Engineer: The target is a NIL domain-containing protein from Verrucomicrobiota, possibly just one domain of it: MPSPKKKPAAPSDAKAEPKLPPDPRQSKSRLWLTFPAPLITRPVIWELGQKFKVVFNLRQVSVGKDIGIVCLELDGARSEIRAAINWLESLGIEVEPVEISVLES

The starting design is a 69-residue minibinder: GVEDRIRRKAEELAELRKEIGDEDEFNRVLNRAVNEFMEELKSEGFSESEAFYYALLLAQEAFELVNRQ

Here is the predicted structure of the unmutated complex.
């Protein structure tokens, strides 16, 4: 089945750079975290960055006296992100994934 | 106090948002400033819990100001 059109898709520049392959275990996960009141003043997110090999970034923060809602982005190996989520849930923090568009490249 | 410092730093970040059009670049700048504020407070004798809480309030205020622009 020799189709010569296999290769000549419209050239996109998505693969123009000579880059190392992406780390197959690195990913980004954006999460909505709901903190119960006792955990708002505990440095849970900082502790998370110490306990797991992930980089975190705050994307939204809404903390009040009774509840804290934080949008947190984690960058790291999928296994590390899953471990971090499990740990957060073990503390009583609700974790809801946000759809994150991962580019195909 | 700490509240006045938070307001001033958040206002500075909101002004920077106007100069930094890229959302991801601004987010990196904001997160760096939040981390630096937390470390400043710890060096001044605040507990980790206090420093972290105030750093979250800085992020919250900055995002609120940016969203109002």
């Amino acid at each position: 089945m020799p189709s010569p059109k296999k290769k000549p898709a419209a050239p996109s520049d998505a693969k123009a750079e000579p880059k190392l392959p992406p780390d197959p275990r690195q990913s980004k996960s954006r999460l909505w975290l709901t903190f119960p009141a006792p955990l708002i003043t505990r440095p849970v997110i900082w502790e998370l960055g110490q306990k797991f090999k992930v980089v975190f970034n705050l994307r939204q923060v809404s903390v009040g006296k009774d509840i804290g809602i934080v949008c947190l982005e984690l960058d790291g190996a999928r296994s590390e992100i899953r471990a971090a989520i499990n740990w957060l849930e073990s503390l009583g923090i609700e974790v809801e994934p946000v759809e994150i568009s991962v580019l195909e490249s | 106090g700490v509240e006045d410092r938070i307001r001033r730093k958040a206002e500075e970040l909101a002004e920077l948002r106007k100069e930094i059009g890229d959302e991801d670049e601004f987010n990196r700048v904001l997160n760096r400033a939040v981390n630096e504020f937390m470390e400043e407070l710890k060096s001044e004798g605040f507990s980790e819990s206090e420093a972290f809480y105030y750093a979250l309030l800085l992020a919250q205020e900055a995002f609120e100001l940016v969203n109002r622009q």

How does it sit?

Analyst: Its second and third helices lie against the target's strand around N57 to V63 and a neighbouring patch from I40 to W46. Every structure and outcome here is computed, with no experiment behind it.

Engineer: What's the binding outcome of Y53F with F63A?

Analyst: A large predicted reduction, so both are dropped. In the third helix, binder Y53 rests on target I40 and T41, while binder F63 covers target L58 through V61. The variant has no reliable pose. Losing the F63 ring could matter, but so could losing the Y53 hydroxyl.

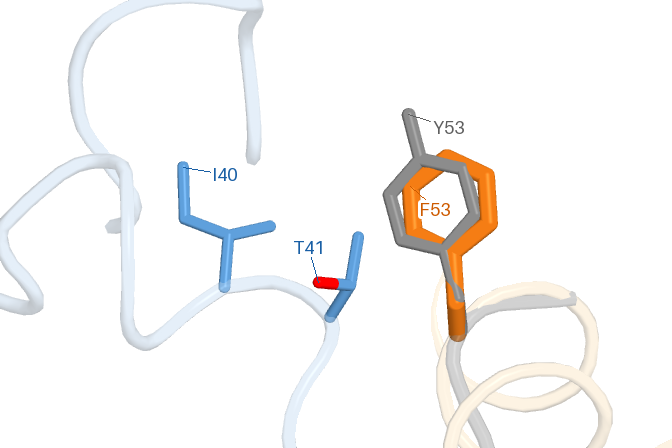
Y53F, laid onto the earlier pose near target I40 and T41, with the old side chain gray, the new one orange and target residues blue. Dashes in these pictures mark polar contacts in a single prediction; the discussion ignores those that don't recur across predictions.

Engineer: Could N31I with S49V cost the binder some of its grip?

Analyst: Yes, the predicted grip loosens sharply, and neither stays. Binder N31, in the second helix, hydrogen-bonds to the backbone of target L58, and binder S49, in the third, to that of target T41. Neither replacement side chain can hydrogen-bond, which may explain the uncertain pose, though their effects can't be separated.

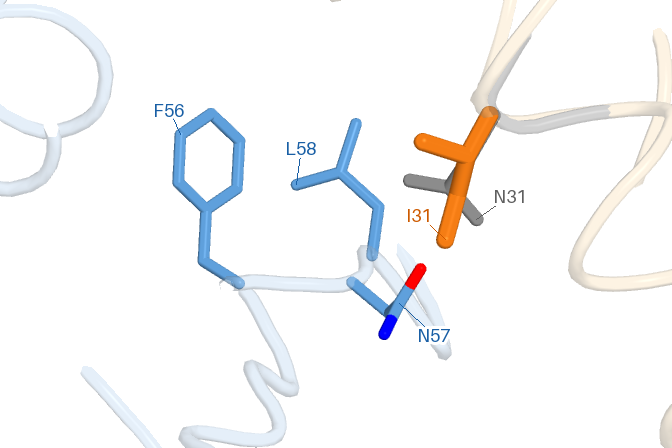
N31I, laid onto the earlier pose near target F56, N57 and L58.

Engineer: Would N27I bind weaker than the baseline, or stronger?

Analyst: Stronger, by prediction, so it becomes the baseline. Binder N27, in the second helix, hydrogen-bonds to the target L58 backbone and touches target R59. Isoleucine gives up that bond and lies against target N57 and R59, while binder E23 gains a salt bridge to that arginine. The packing and charge pairing seem to outweigh the lost bond.

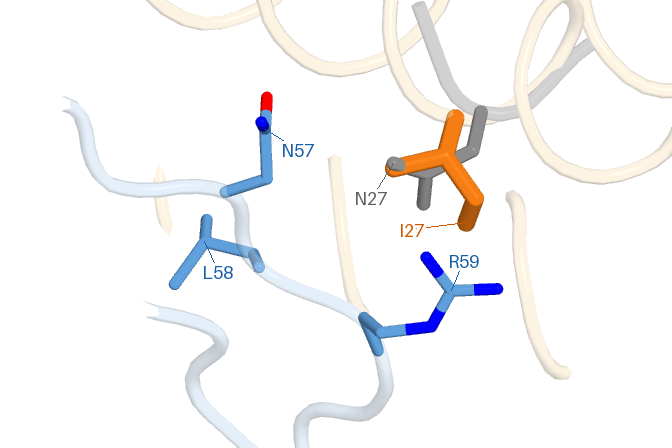
N27I beside target N57, L58 and R59.

Engineer: Which direction does binding move with L56Y?

Analyst: Far downward in the prediction, so leucine stays. Binder L56, in the third helix, touches target V61. Tyrosine also reaches target I45, W46 and V63, but more contact need not mean a better fit. The ring may be too bulky or its hydroxyl poorly accommodated.

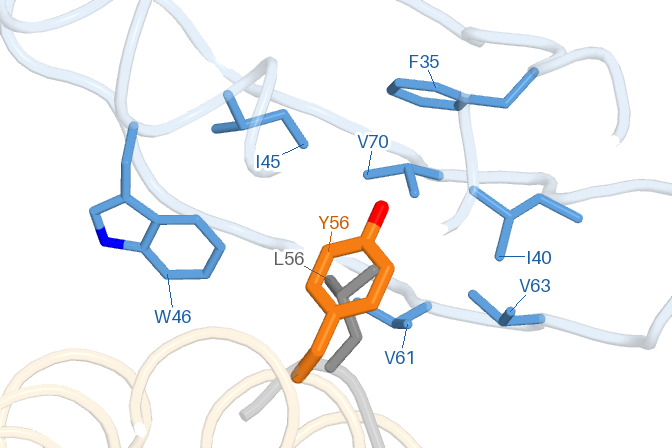
L56Y among target I45, W46, V61 and V63.

Engineer: What's the outcome of S49H?

Analyst: No meaningful predicted shift, and it isn't kept. Binder position 49 trades its bond to the target T41 backbone for contact with target P43, and binder F52 leaves target R42. That hydrogen bond appears replaceable.

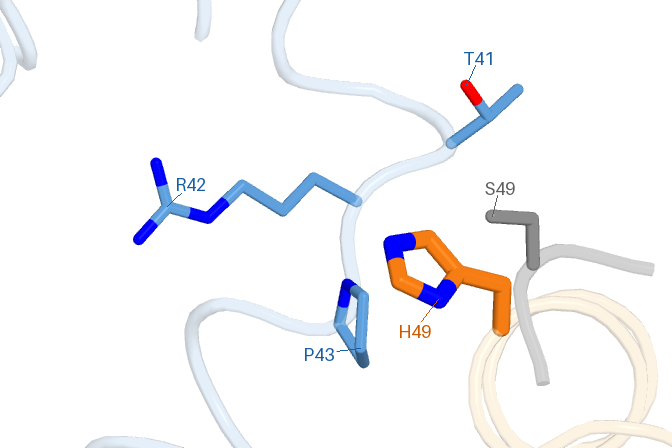
S49H beside target T41, R42 and P43.

Engineer: Could L57W loosen the grip?

Analyst: Yes, severely in the model, so it is discarded. Binder L57, in the third helix, only grazes target V63. Tryptophan finds no lasting contact, and binder Y53 loses target T41. These small changes don't explain so large a drop.

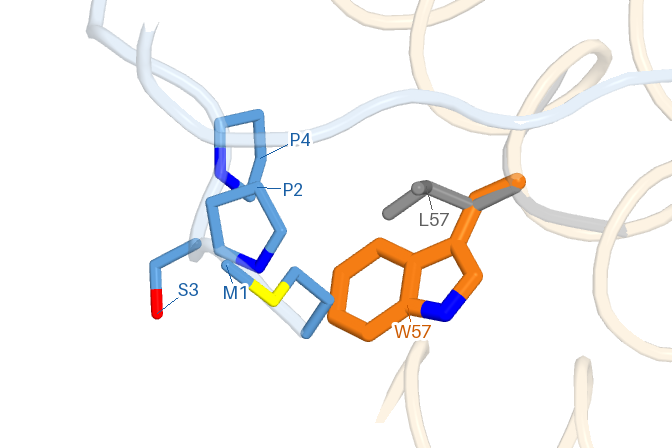
L57W near target M1, P2, S3 and P4, with the old binder laid onto the new pose.

Engineer: Would M38V with S43G bind weaker or stronger?

Analyst: Stronger is the prediction, and both join the baseline. In the second helix, binder position 38 stays against target W46, and position 43 has no stable target contact either way. Binder A55 now meets target W46, while binder S49 loses its bond to target T41 and binder F52 loses target R42. Compact valine may let the helices settle around the tryptophan, but neither mutation can be credited alone.

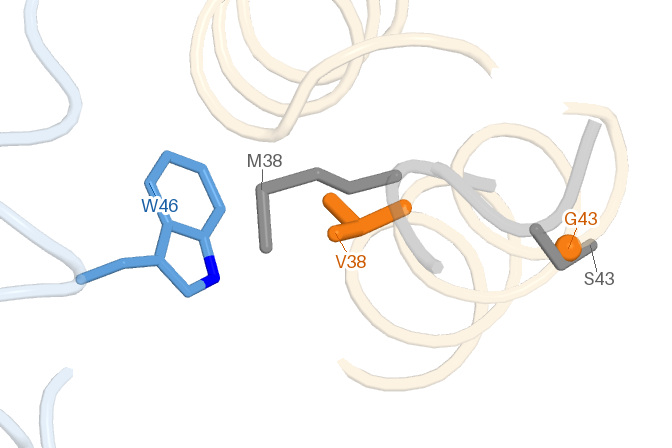
M38V and S43G, shown with target W46.

Engineer: Which way does binding move with N31E and L57M?

Analyst: Steeply downward, as modelled, so both are set aside. No convincing pose emerges. Binder N31 touches target N57 and L58 and bonds to the latter's backbone, whereas binder L57 only brushes target V63. Glutamate lacks asparagine's hydrogen-bond donor, a plausible cause, but methionine may contribute.

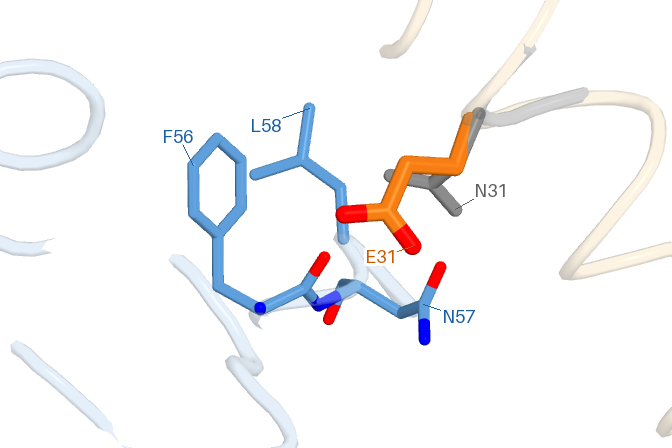
N31E, laid onto the earlier pose near target F56, N57 and L58.

Engineer: What's the outcome of S49A with Q60F?

Analyst: A large predicted reduction, and neither is retained. Binder S49 by now only skims target T41 and P43. Binder Q60, in the third helix, lies on target V61 and S62 and hydrogen-bonds to the target V63 backbone. Phenylalanine can't make that bond, which may be why the variant has no dependable pose, though this pair alone can't show it.

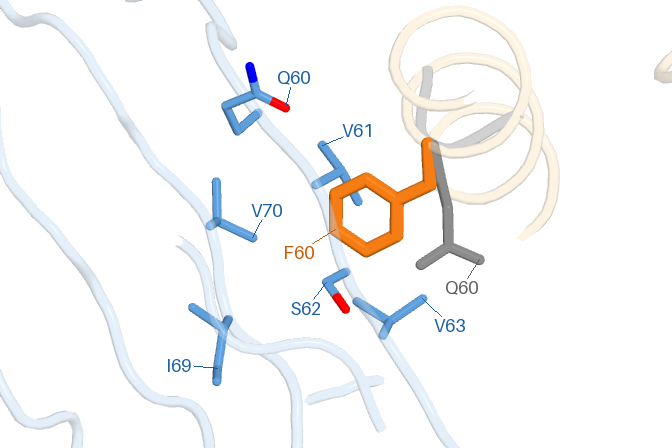
Q60F, laid onto the earlier pose near target V61, S62 and V63.

Engineer: Could N35R cost some grip?

Analyst: No, the predicted grip tightens, and it enters the baseline. Binder N35, in the second helix, hydrogen-bonds to target W46. Arginine lies along target W46 and F56 and bonds to the F56 backbone, a reach that suits its long chain and polar tip. Binder E48 now touches and hydrogen-bonds to target W46, binder V34 shifts from that tryptophan to target L58, and binder A55 loses the tryptophan.

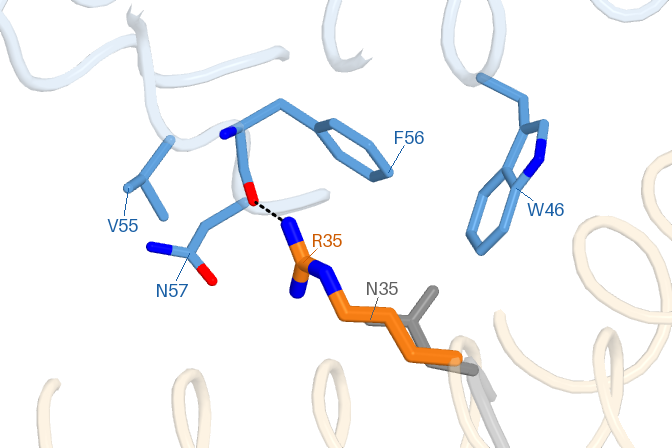
N35R beside target W46, V55, F56 and N57.

Engineer: Would L56I bind weaker or stronger?

Analyst: Probably neither; the predictions are roughly equal, so leucine remains. Binder position 56 keeps target L58 and exchanges target V61 for V63. Binder F63 picks up target V61, while binder Y53 loses target I40. Unlike tyrosine, an aliphatic side chain of leucine's size seems to fit.

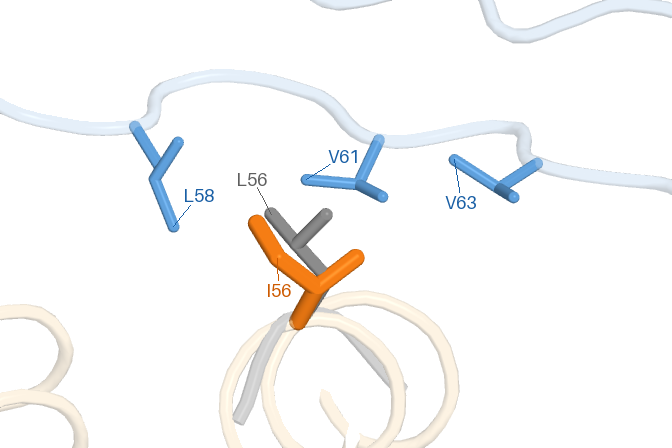
L56I beside target L58, V61 and V63.

Engineer: Which direction does binding move with F52N?

Analyst: Far downward by prediction, so phenylalanine stays. Binder F52, in the third helix, covers target P43, I45 and W46. With asparagine the pose becomes uncertain, probably because a small polar side chain can't fill that hydrophobic patch.

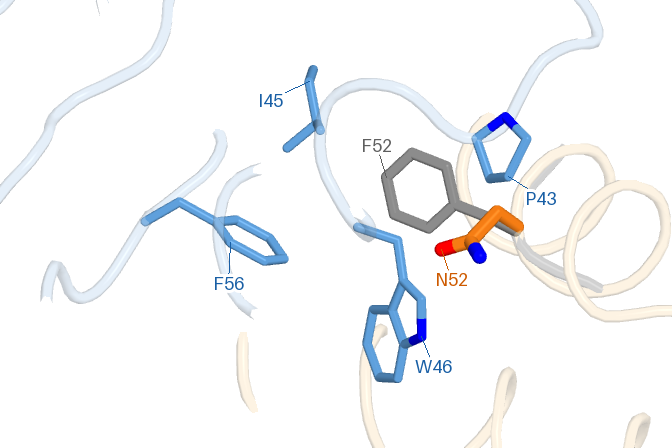
F52N, laid onto the earlier pose near target P43, I45, W46 and F56.

Engineer: What's the outcome of N67Q?

Analyst: No real predicted shift, so the baseline stands. Binder position 67, near the end of the third helix, makes no persistent target contact with either amide.

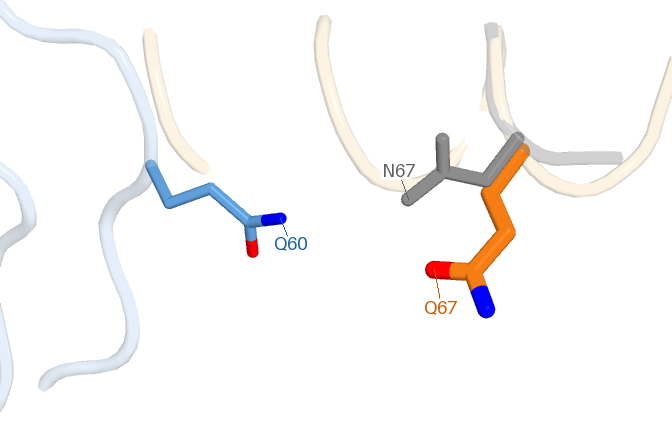
N67Q, shown with target Q60.

Engineer: Could S49A alone loosen the grip?

Analyst: No, the predicted grip stays as before, and serine is kept. Either residue at binder position 49 touches target P43, so the hydroxyl seems dispensable. That points toward Q60F in the earlier pair, although the baseline has since changed.

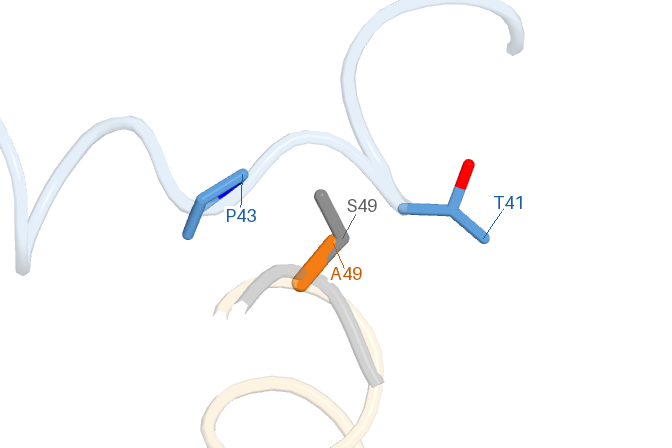
S49A beside target T41 and P43.

Engineer: Would F63Y bind weaker or stronger?

Analyst: About equally in the model, so it isn't adopted. Both rings at binder position 63 cover target L58, R59 and Q60. Tyrosine adds a hydrogen bond to the target L58 backbone, perhaps only repaying the cost of taking its hydroxyl out of water.

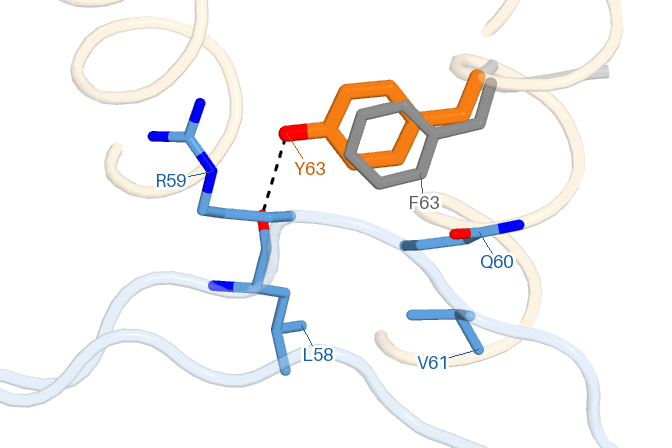
F63Y beside target L58, R59, Q60 and V61.

Engineer: Which way does binding move with D24Y and E48K?

Analyst: Sharply downward in the prediction, and both are rejected. Binder D24, in the second helix, forms a salt bridge with target R59, and binder E48, in the third, hydrogen-bonds to target W46. Tyrosine has no charge to pair, and lysine can't accept that bond. Either could account for the lack of a settled pose.

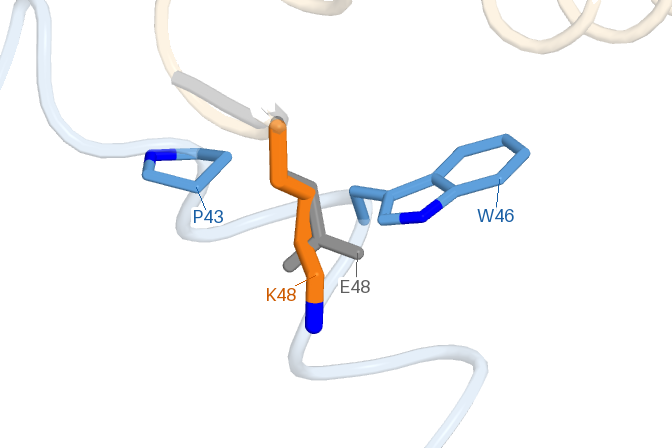
E48K, laid onto the earlier pose near target P43 and W46.

Engineer: What's the outcome of A59G?

Analyst: Essentially no predicted change, so alanine stays. Binder A59, in the third helix, only lightly meets target L58 and V61. Glycine still grazes target V61, and binder F63 gains contact there. The methyl group apparently adds little.

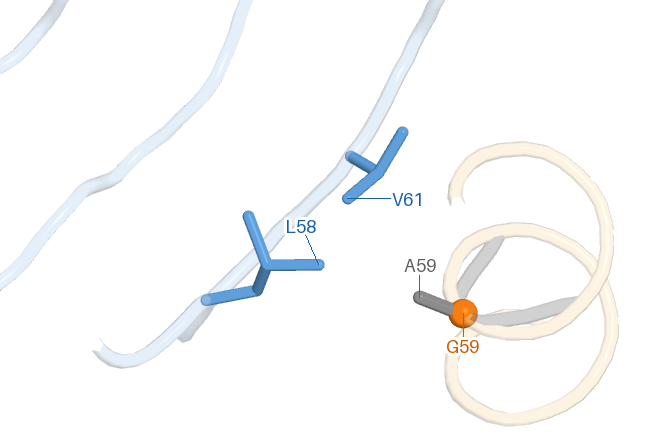
A59G beside target L58 and V61.

Engineer: Could F52R with L56W cost some grip?

Analyst: Yes, a great deal of it by prediction, so neither is carried forward. Binder F52 normally covers target P43, I45 and W46, and binder L56 meets target L58 and V61. The variant can't be placed with confidence. Charge at one hydrophobic site and bulk at the other are both suspects, consistent with F52N and L56Y.

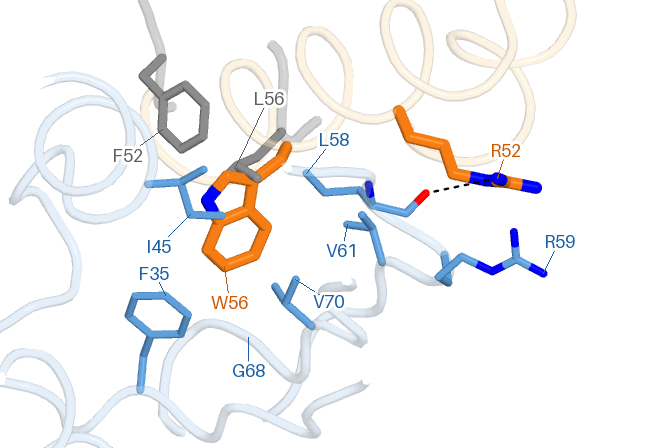
F52R and L56W near target I45, L58, R59 and V61.

Engineer: Which design comes out best overall?

Analyst: The one carrying N27I, N35R, M38V and S43G. It has a confident modelled interface and is predicted to bind far better than the start: GVEDRIRRKAEELAELRKEIGDEDEFIRVLNRAVREFVEELKGEGFSESEAFYYALLLAQEAFELVNRQ

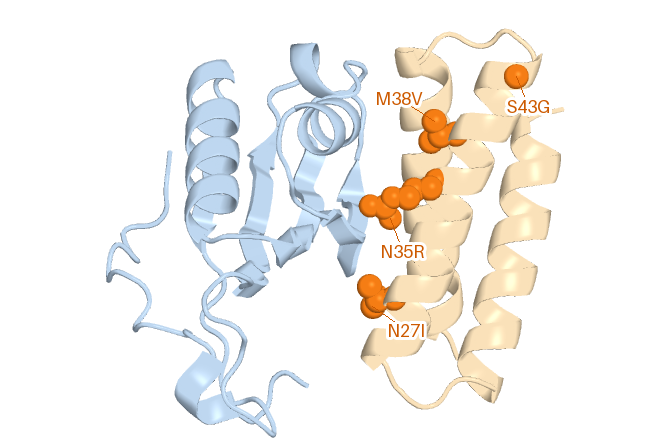
The final complex, with the target pale blue, the binder pale orange and side chains that differ from the start as orange spheres.

Engineer: So what does this target want from a binder?

Analyst: The predictions favor hydrophobic cover for both the patch and the strand. That means phenylalanine at binder position 52 over target P43, I45 and W46, leucine or isoleucine at binder position 56, and an aromatic ring at binder position 63 along target L58 to Q60. Binder I27 suits target N57 and R59, while binder V38, which arrives together with G43, sits against target W46.

They also favor polar partners for the strand's backbone: binder R35 for target F56, binder N31 for target L58 and binder Q60 for target V63. Acidic binder E23 and D24 pair with target R59, and binder E48 bonds to target W46. Of these, only R35 is tested alone, so the others are less certain.

Binder positions 49, 59 and 67 tolerate the single mutations tried. The predictions argue against polar or charged residues at binder position 52, large rings at binder positions 56 and 57, and, more tentatively, removing the polar anchors at binder positions 24, 31, 48 and 60.